# Design review: a nanobody against the B5 domain of phenylalanine--tRNA ligase

Target, the B5 domain of the *Pseudoalteromonas translucida* phenylalanine--tRNA ligase beta subunit: PKVTEVRLRRSRLDRVIGHHIEDEKVTDILTRLGFNVKVENDSWSADVPSYRFDVRIEEDLIEEVARVYGYNSIPN

Starting binder, a 116-residue nanobody (VHH): QLQLVESGGGLVQAGGSLRLSCTASGSSWRMGWFRQGPGKEREFVAVIKGLTGRTYYVDSVKGRFTISRDNAKNTLYLQMNSLKSEDTAVYYCAALGTFFTDFNYWGKGTRVTVSS

Modelled complex:
Amino acid sequence: PKVTEVRLRRSRLDRVIGHHIEDEKVTDILTRLGFNVKVENDSWSADVPSYRFDVRIEEDLIEEVARVYGYNSIPN
Amino acid sequence: QLQLVESGGGLVQAGGSLRLSCTASGSSWRMGWFRQGPGKEREFVAVIKGLTGRTYYVDSVKGRFTISRDNAKNTLYLQMNSLKSEDTAVYYCAALGTFFTDFNYWGKGTRVTVSS
């Protein structure tokens, strides 16, 4: 079975979210969501489990990070 | 707690159309449709992303089914065209909770039967 690999660039994540998130936090978020994550100099490489039919491209990973980070960062 | 209520199922002849609706008690980052046919496991049908509006479909329904949502009404739709007997199933609306890795809110399902 082929594992889908999706690369998430740090610069693209920052631009889309409009806010810098610490590398360790991004790695933690993706790992807890079930991705097998490899940290690179300017990006993450994530192996996406086959049951995640809703994650196929970089923008999908960005949405996952935004979802979890945005919830945790809203202090109300 | 997010509640999901499906409607729109019924009996339809092959080649026909149905539109399923799912009313949600609140908004969600991601909503989708799954189905379970007789003697089969539940399978993914379609998903719409809350942030980008991006959609994904299982290959067997591409070009025939269209997922959409109306944020003002908190309602998710599945337009099913060119129905085949293989589309017979209970269709479930699903939503993703913030801290979950998979869909964790589910409706009770609405039955679709496609007769030949």

Numbering is sequential along each chain, with no antibody scheme applied. The target site combines a loop carrying Y51, R52, F53, D54, R56 and I57 with helical surfaces. Its D54, E59, D60, E63 and E64 form an acidic patch bordered by basic R52, R56 and R67, while L33 and V68 offer nonpolar surface.

All structures and binding effects here are computed rather than measured, so read them as predictions. Each candidate makes one binder mutation in the baseline, the best design so far, and is compared with it.

## G97S

G97S is predicted to be neutral for binding. The glycine only grazes target R67, so it has little contact to lose. The serine candidate cannot be placed reliably, leaving its contacts unknown, and the baseline stays.

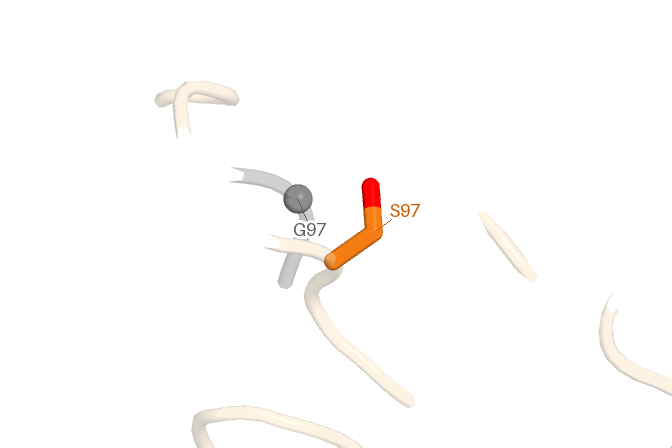
G97S, with the old side chain gray and the new one orange; target residues, blue in the close-ups, are too distant to appear here. Only one of the repeated predictions is pictured each time, with dashes for its possible hydrogen bonds; the text goes by what most predictions agree on, which may be fewer bonds.

## T98Y

The predicted binding verdict for T98Y is steady. The threonine rests against target Y71 and hydrogen-bonds through its backbone to target R67. Tyrosine offers more surface, but its modeled pose is uncertain, and the mutation is not kept.

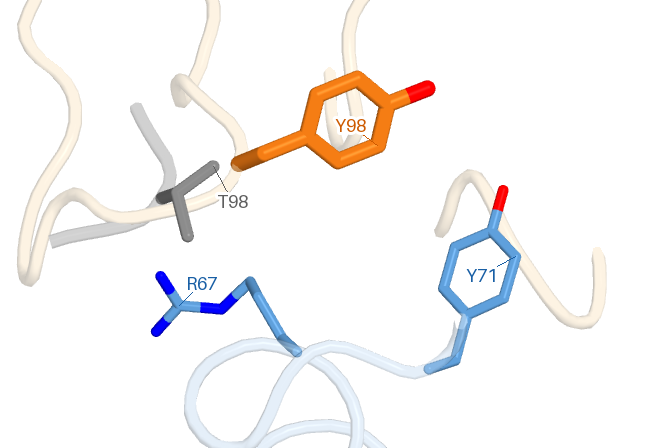
T98Y with target R67 and Y71.

## F100Y

With F100Y, the binder is expected to be on par with the baseline. Both residues hydrogen-bond to target R67 through the backbone, an interaction that needs no side-chain hydroxyl. Phenylalanine stays.

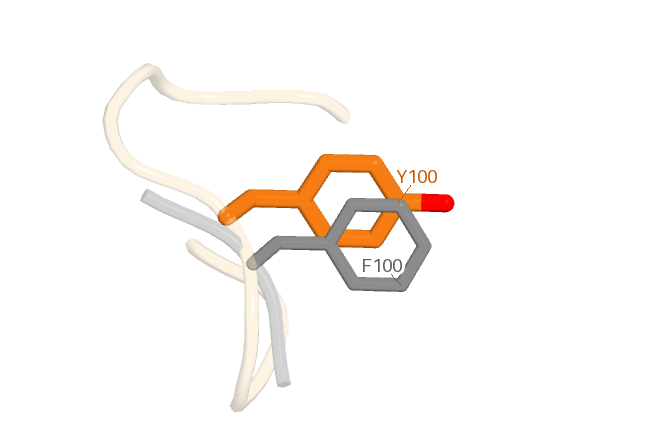
F100Y, with no target residue near enough to draw.

## K49N

K49N is predicted to be unfavorable for binding. The lysine forms salt bridges with target D60 and E63 and hydrogen-bonds to the backbone of target D54. The asparagine candidate has no dependable pose, but a shorter, neutral side chain probably serves this acidic patch poorly.

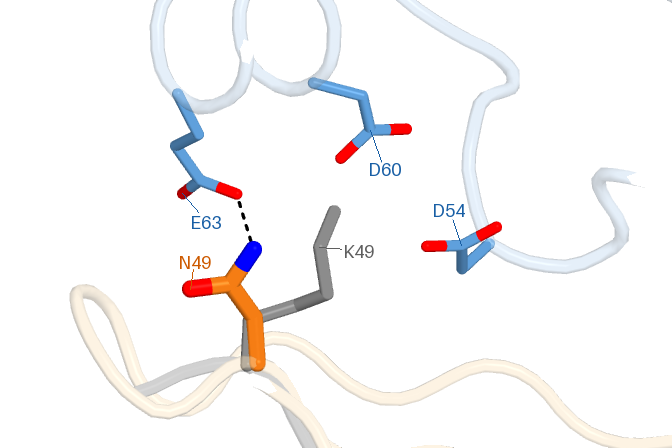
K49N with target D54, D60 and E63.

## R30K

For R30K, the computed binding verdict is greatly improved. The arginine pairs with target D54, E63 and E64, but also lies near the like charges of target R52 and R67. Lysine retains the packing and salt bridge at D54 and remains near R52, while leaving E63, E64 and R67 behind.

Elsewhere, binder K49 gains packing and a salt bridge with target D54, binder R54 pairs with target E63, and binder L51 loses contact with that glutamate. Less repulsion and better pairing by neighbors plausibly outweigh the losses. R30K enters the baseline.

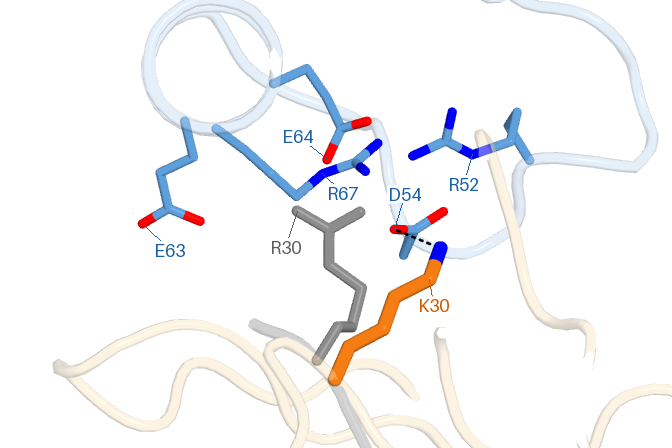
R30K with target R52, D54, E63, E64 and R67.

## T98I

T98I is expected to give a much poorer binder than the baseline. Both residues lean on target Y71, so the local contact does not explain the drop. However, binder K30 now pairs with target E64 and approaches target R67, while binder K49 loses its salt bridge to target D54. This partial reversal of the R30K arrangement may be the cost.

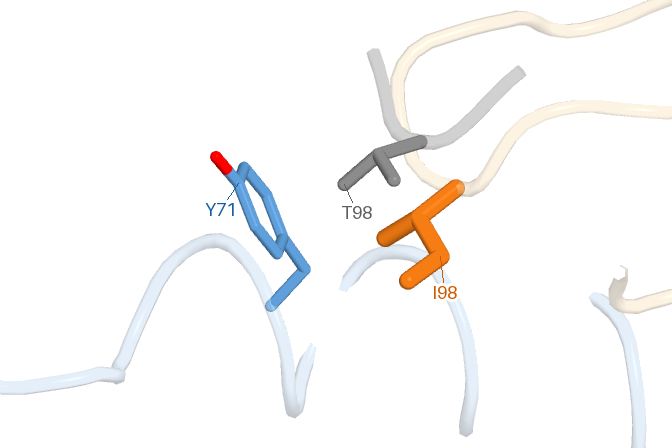
T98I with target Y71.

## Y56D

Y56D is modeled as strongly unfavorable for binding. The tyrosine lies against target D54, R56 and D60 and hydrogen-bonds to D60. No reliable pose emerges for aspartate, which presumably sacrifices packing while bringing negative charge toward the target's carboxylates.

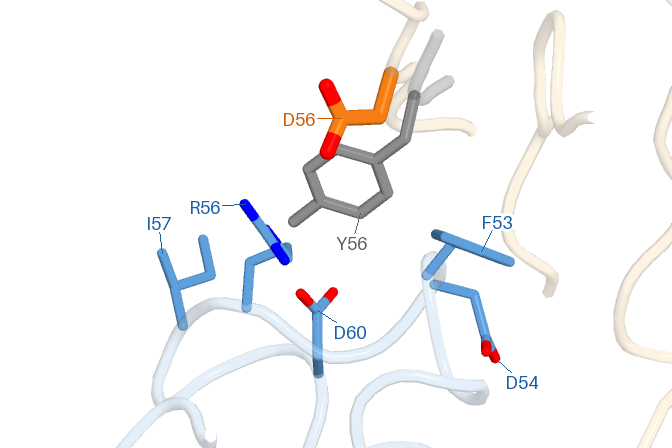
Y56D with target F53, D54, R56, I57 and D60.

## K49L

The predicted binding verdict for K49L is sharply worsened. In this baseline, the lysine forms salt bridges with target D54, D60 and E63 and still hydrogen-bonds to the D54 backbone. Leucine's placement is uncertain, but its side chain can supply neither interaction, suggesting that bulk alone is insufficient.

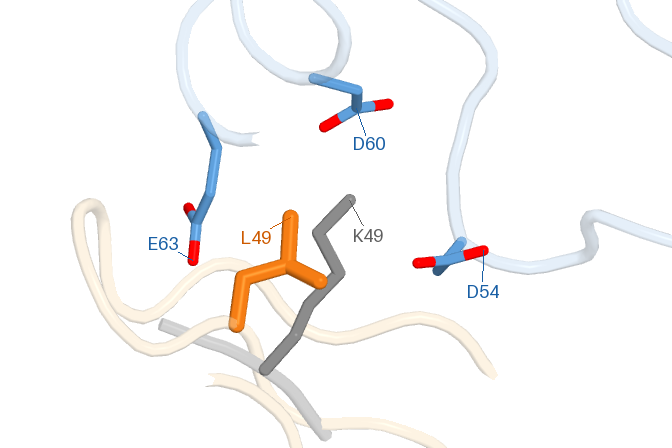
K49L with target D54, D60 and E63.

## Y56W

With Y56W, the binder is expected to fall far below the baseline. Tryptophan remains aromatic but lacks tyrosine's hydroxyl, and its larger ring system may not fit against target D54, R56 and D60. There is no trustworthy pose to confirm this.

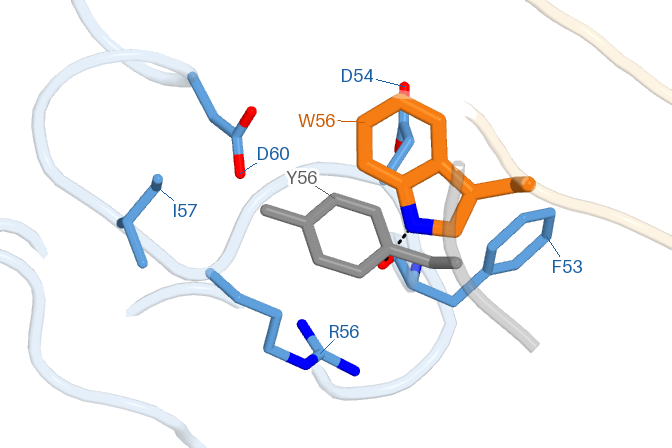
Y56W with target F53, D54, R56, I57 and D60.

## W29N

W29N is computed to be unfavorable for binding. Tryptophan lies against target R67, whereas asparagine only brushes target R67 and Y71. Binder T52 gains contact with target E63, but, as with T98I, binder K30 approaches target E64 and R67 and binder K49 loses its bridge to target D54. The broad ring probably both covers the arginine and helps position these lysines.

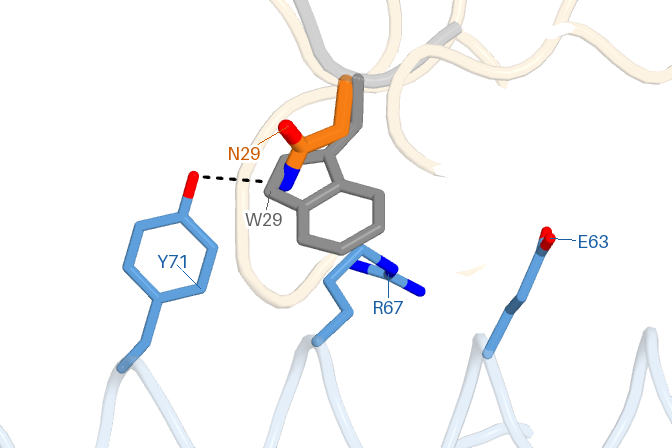
W29N with target E63, R67 and Y71.

## R54I

For R54I, the modeled binding verdict is much worse. The arginine contacts target E59 and forms salt bridges with target D60 and E63. The isoleucine candidate has no well-defined pose, but lost charge pairing is a likely cause.

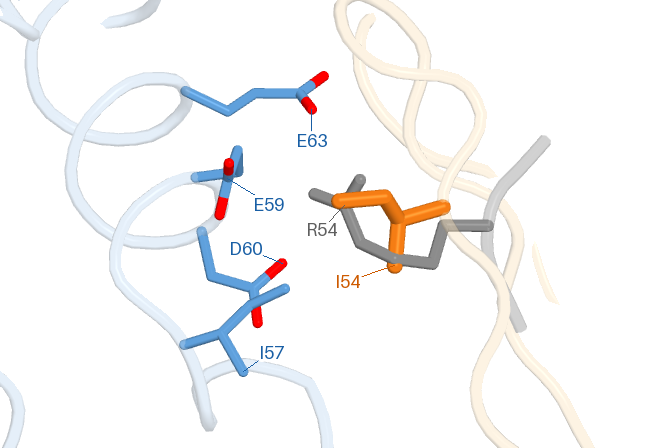
R54I with target I57, E59, D60 and E63.

## R54V

R54V is predicted to give a far poorer binder than the baseline. Valine touches target I57 in place of arginine's contacts with the acidic helix. Binder K30 and V47 also lose packing against target D54, and binder K49 loses its salt bridge there. New contacts, including binder W29 with target A66 and the binder G50 backbone with target E63, apparently cannot compensate.

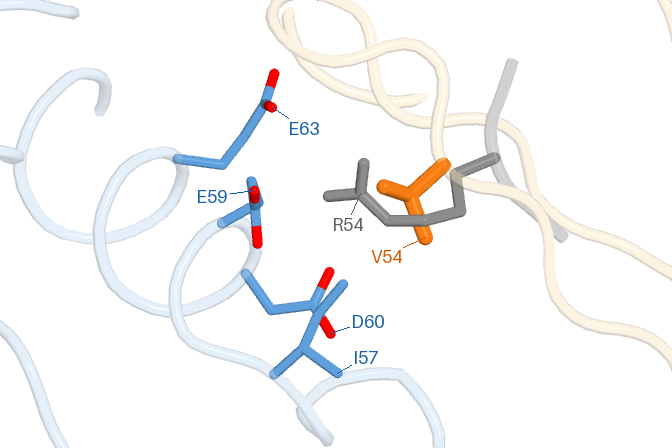
R54V with target I57, E59, D60 and E63.

## T52K

T52K is predicted to be favorable for binding. Threonine scarcely reaches target E63, while lysine forms a salt bridge with target E59. Its length and charge seem to put an underused position to work on the acidic patch. T52K joins R30K in the baseline.

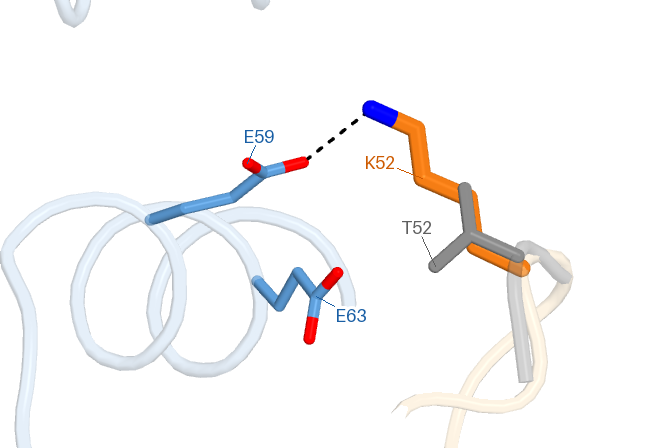
T52K with target E59 and E63.

## F100Y with R30K and T52K

The computed binding verdict for F100Y is again steady. The backbone hydrogen bond to target R67 persists, the hydroxyl adds no evident contact, and phenylalanine is retained.

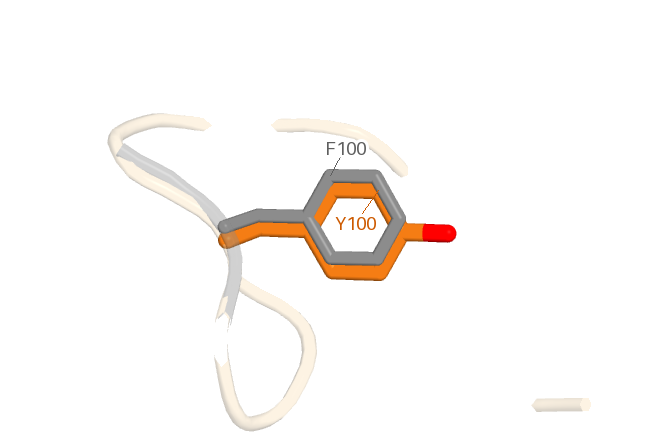
F100Y, with no target residue close enough to show.

## F99L

With F99L, the design is expected to bind better than the baseline. Phenylalanine rests on target Y71; leucine instead makes a backbone hydrogen bond to target R67. Binder F100 gives up its own bond to that arginine and settles against target R32, L33 and V68. Binder T98 and T101 lose contact with target Y71 and L33, respectively.

The benefit probably comes from a loop rearrangement that gives the neighboring ring nonpolar surface to cover. F99L is carried forward.

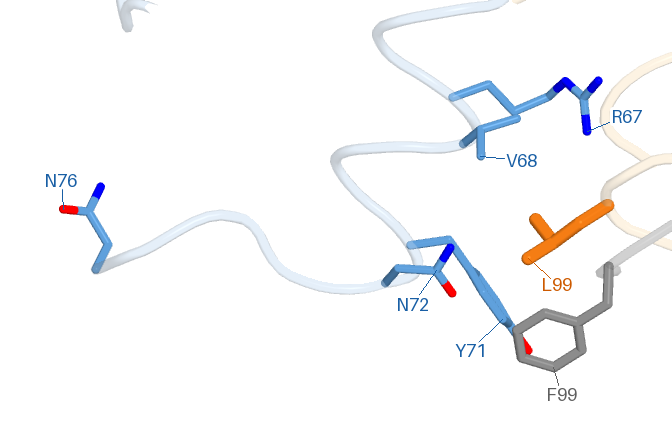
F99L with target R67, V68, Y71, N72 and N76.

## Y56V

Y56V is modeled as neutral for binding. Valine keeps contact with target D54 and R56 but loses the packing and hydrogen bond at target D60. Among other shifts, binder F34 meets target F53 and binder R54 loses its bridge to target E63. Tyrosine stays, although its hydrogen bond looks dispensable, which points to charge and size as the problems with aspartate and tryptophan.

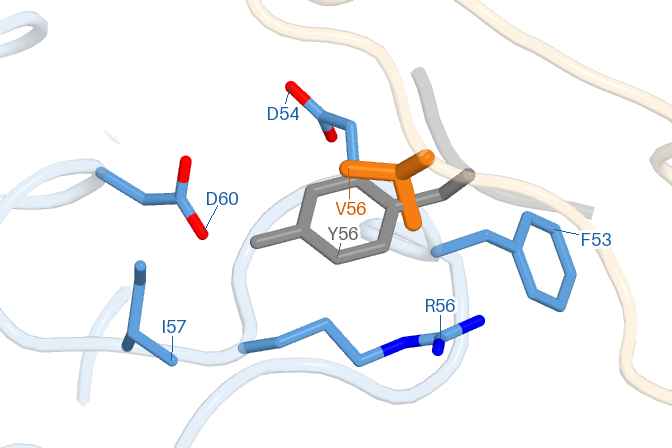
Y56V with target F53, D54, R56, I57 and D60.

## R54Y

For R54Y, the predicted binding verdict is worsened. The arginine now forms salt bridges with target E59, D60 and E63, whereas tyrosine merely rests against E63. Binder K52 also loses its bridge to target E59. As with isoleucine and valine, a neutral side chain seems unable to replace the charge.

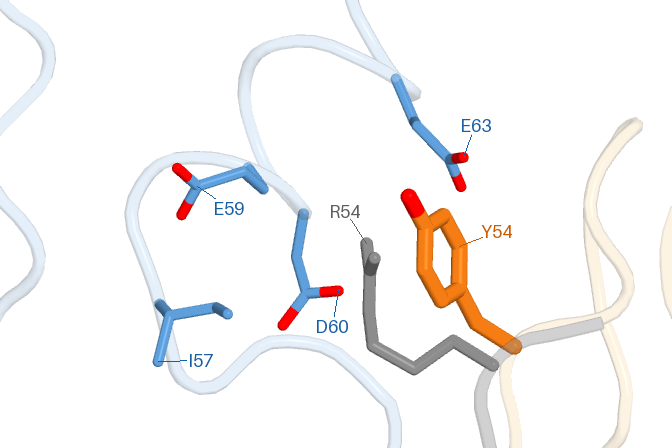
R54Y with target I57, E59, D60 and E63.

## V47E

V47E is expected to give a much weaker binder than the baseline. Valine sits against target D54, so glutamate would probably put like charges together. Its pose is too uncertain to show this directly.

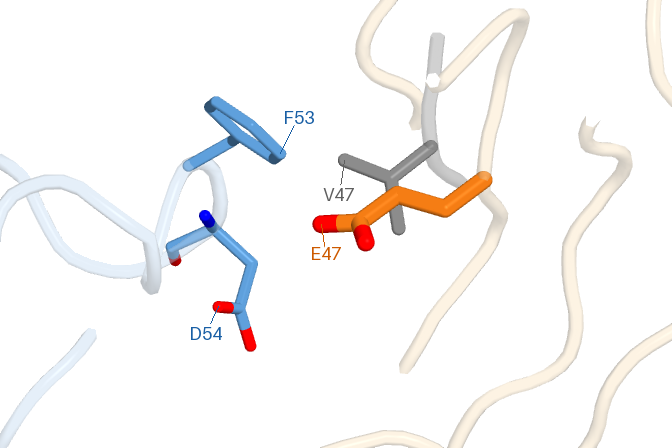
V47E with target F53 and D54.

## K49G

K49G is predicted to be strongly unfavorable for binding. Lysine pairs with target D54 and D60 and bonds to the D54 backbone, while glycine holds no consistent contact. Binder L96 also leaves target R67, and binder D102 loses its bridge to target R52. Gains at binder W29, K30 and F34 apparently cannot make up for the missing lysine.

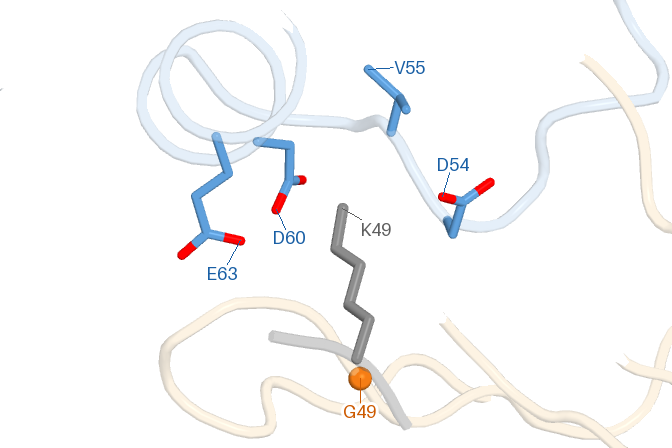
K49G with target D54, V55, D60 and E63.

## The final design: R30K, T52K and F99L

The best design overall: QLQLVESGGGLVQAGGSLRLSCTASGSSWKMGWFRQGPGKEREFVAVIKGLKGRTYYVDSVKGRFTISRDNAKNTLYLQMNSLKSEDTAVYYCAALGTLFTDFNYWGKGTRVTVSS

It is predicted to bind far better than the starting nanobody, and its interface is modeled with confidence.

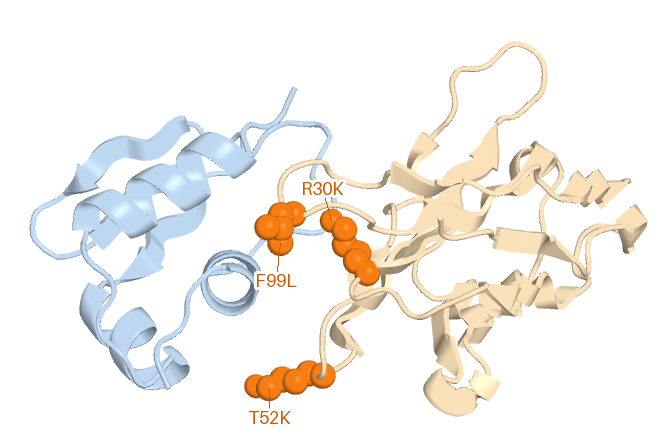
The final complex, with the target pale blue, the binder pale orange and the side chains that differ from the start as orange spheres.

## What this target wants from a binder

The predictions favor carefully placed positive charge against the acidic patch. Binder K49 pairs with target D54 and D60, binder R54 with target E59, D60 and E63, and binder K52 with target E59. At binder position 30 they prefer lysine to arginine, apparently because it can engage target D54 while avoiding target R67.

Around these charges, the models favor a large aromatic at binder position 29 against target R67, and leucine at 99, with binder F100 lying against target R32, L33 and V68. Binder V47 supplies compact nonpolar contact with target D54, and position 56 accepts tyrosine or valine. Binder F44 against target F53 and binder D102 against target R52 are also part of the interface, but remain untested by mutation.

In the binder, the predictions argue against neutral replacements at 49 or 54, acidic residues at 47 or 56, tryptophan at 56, asparagine at 29 and isoleucine at 98. They also favor preserving the salt bridge from binder K49 to target D54, which disappears in several poorer candidates even when the mutation lies elsewhere.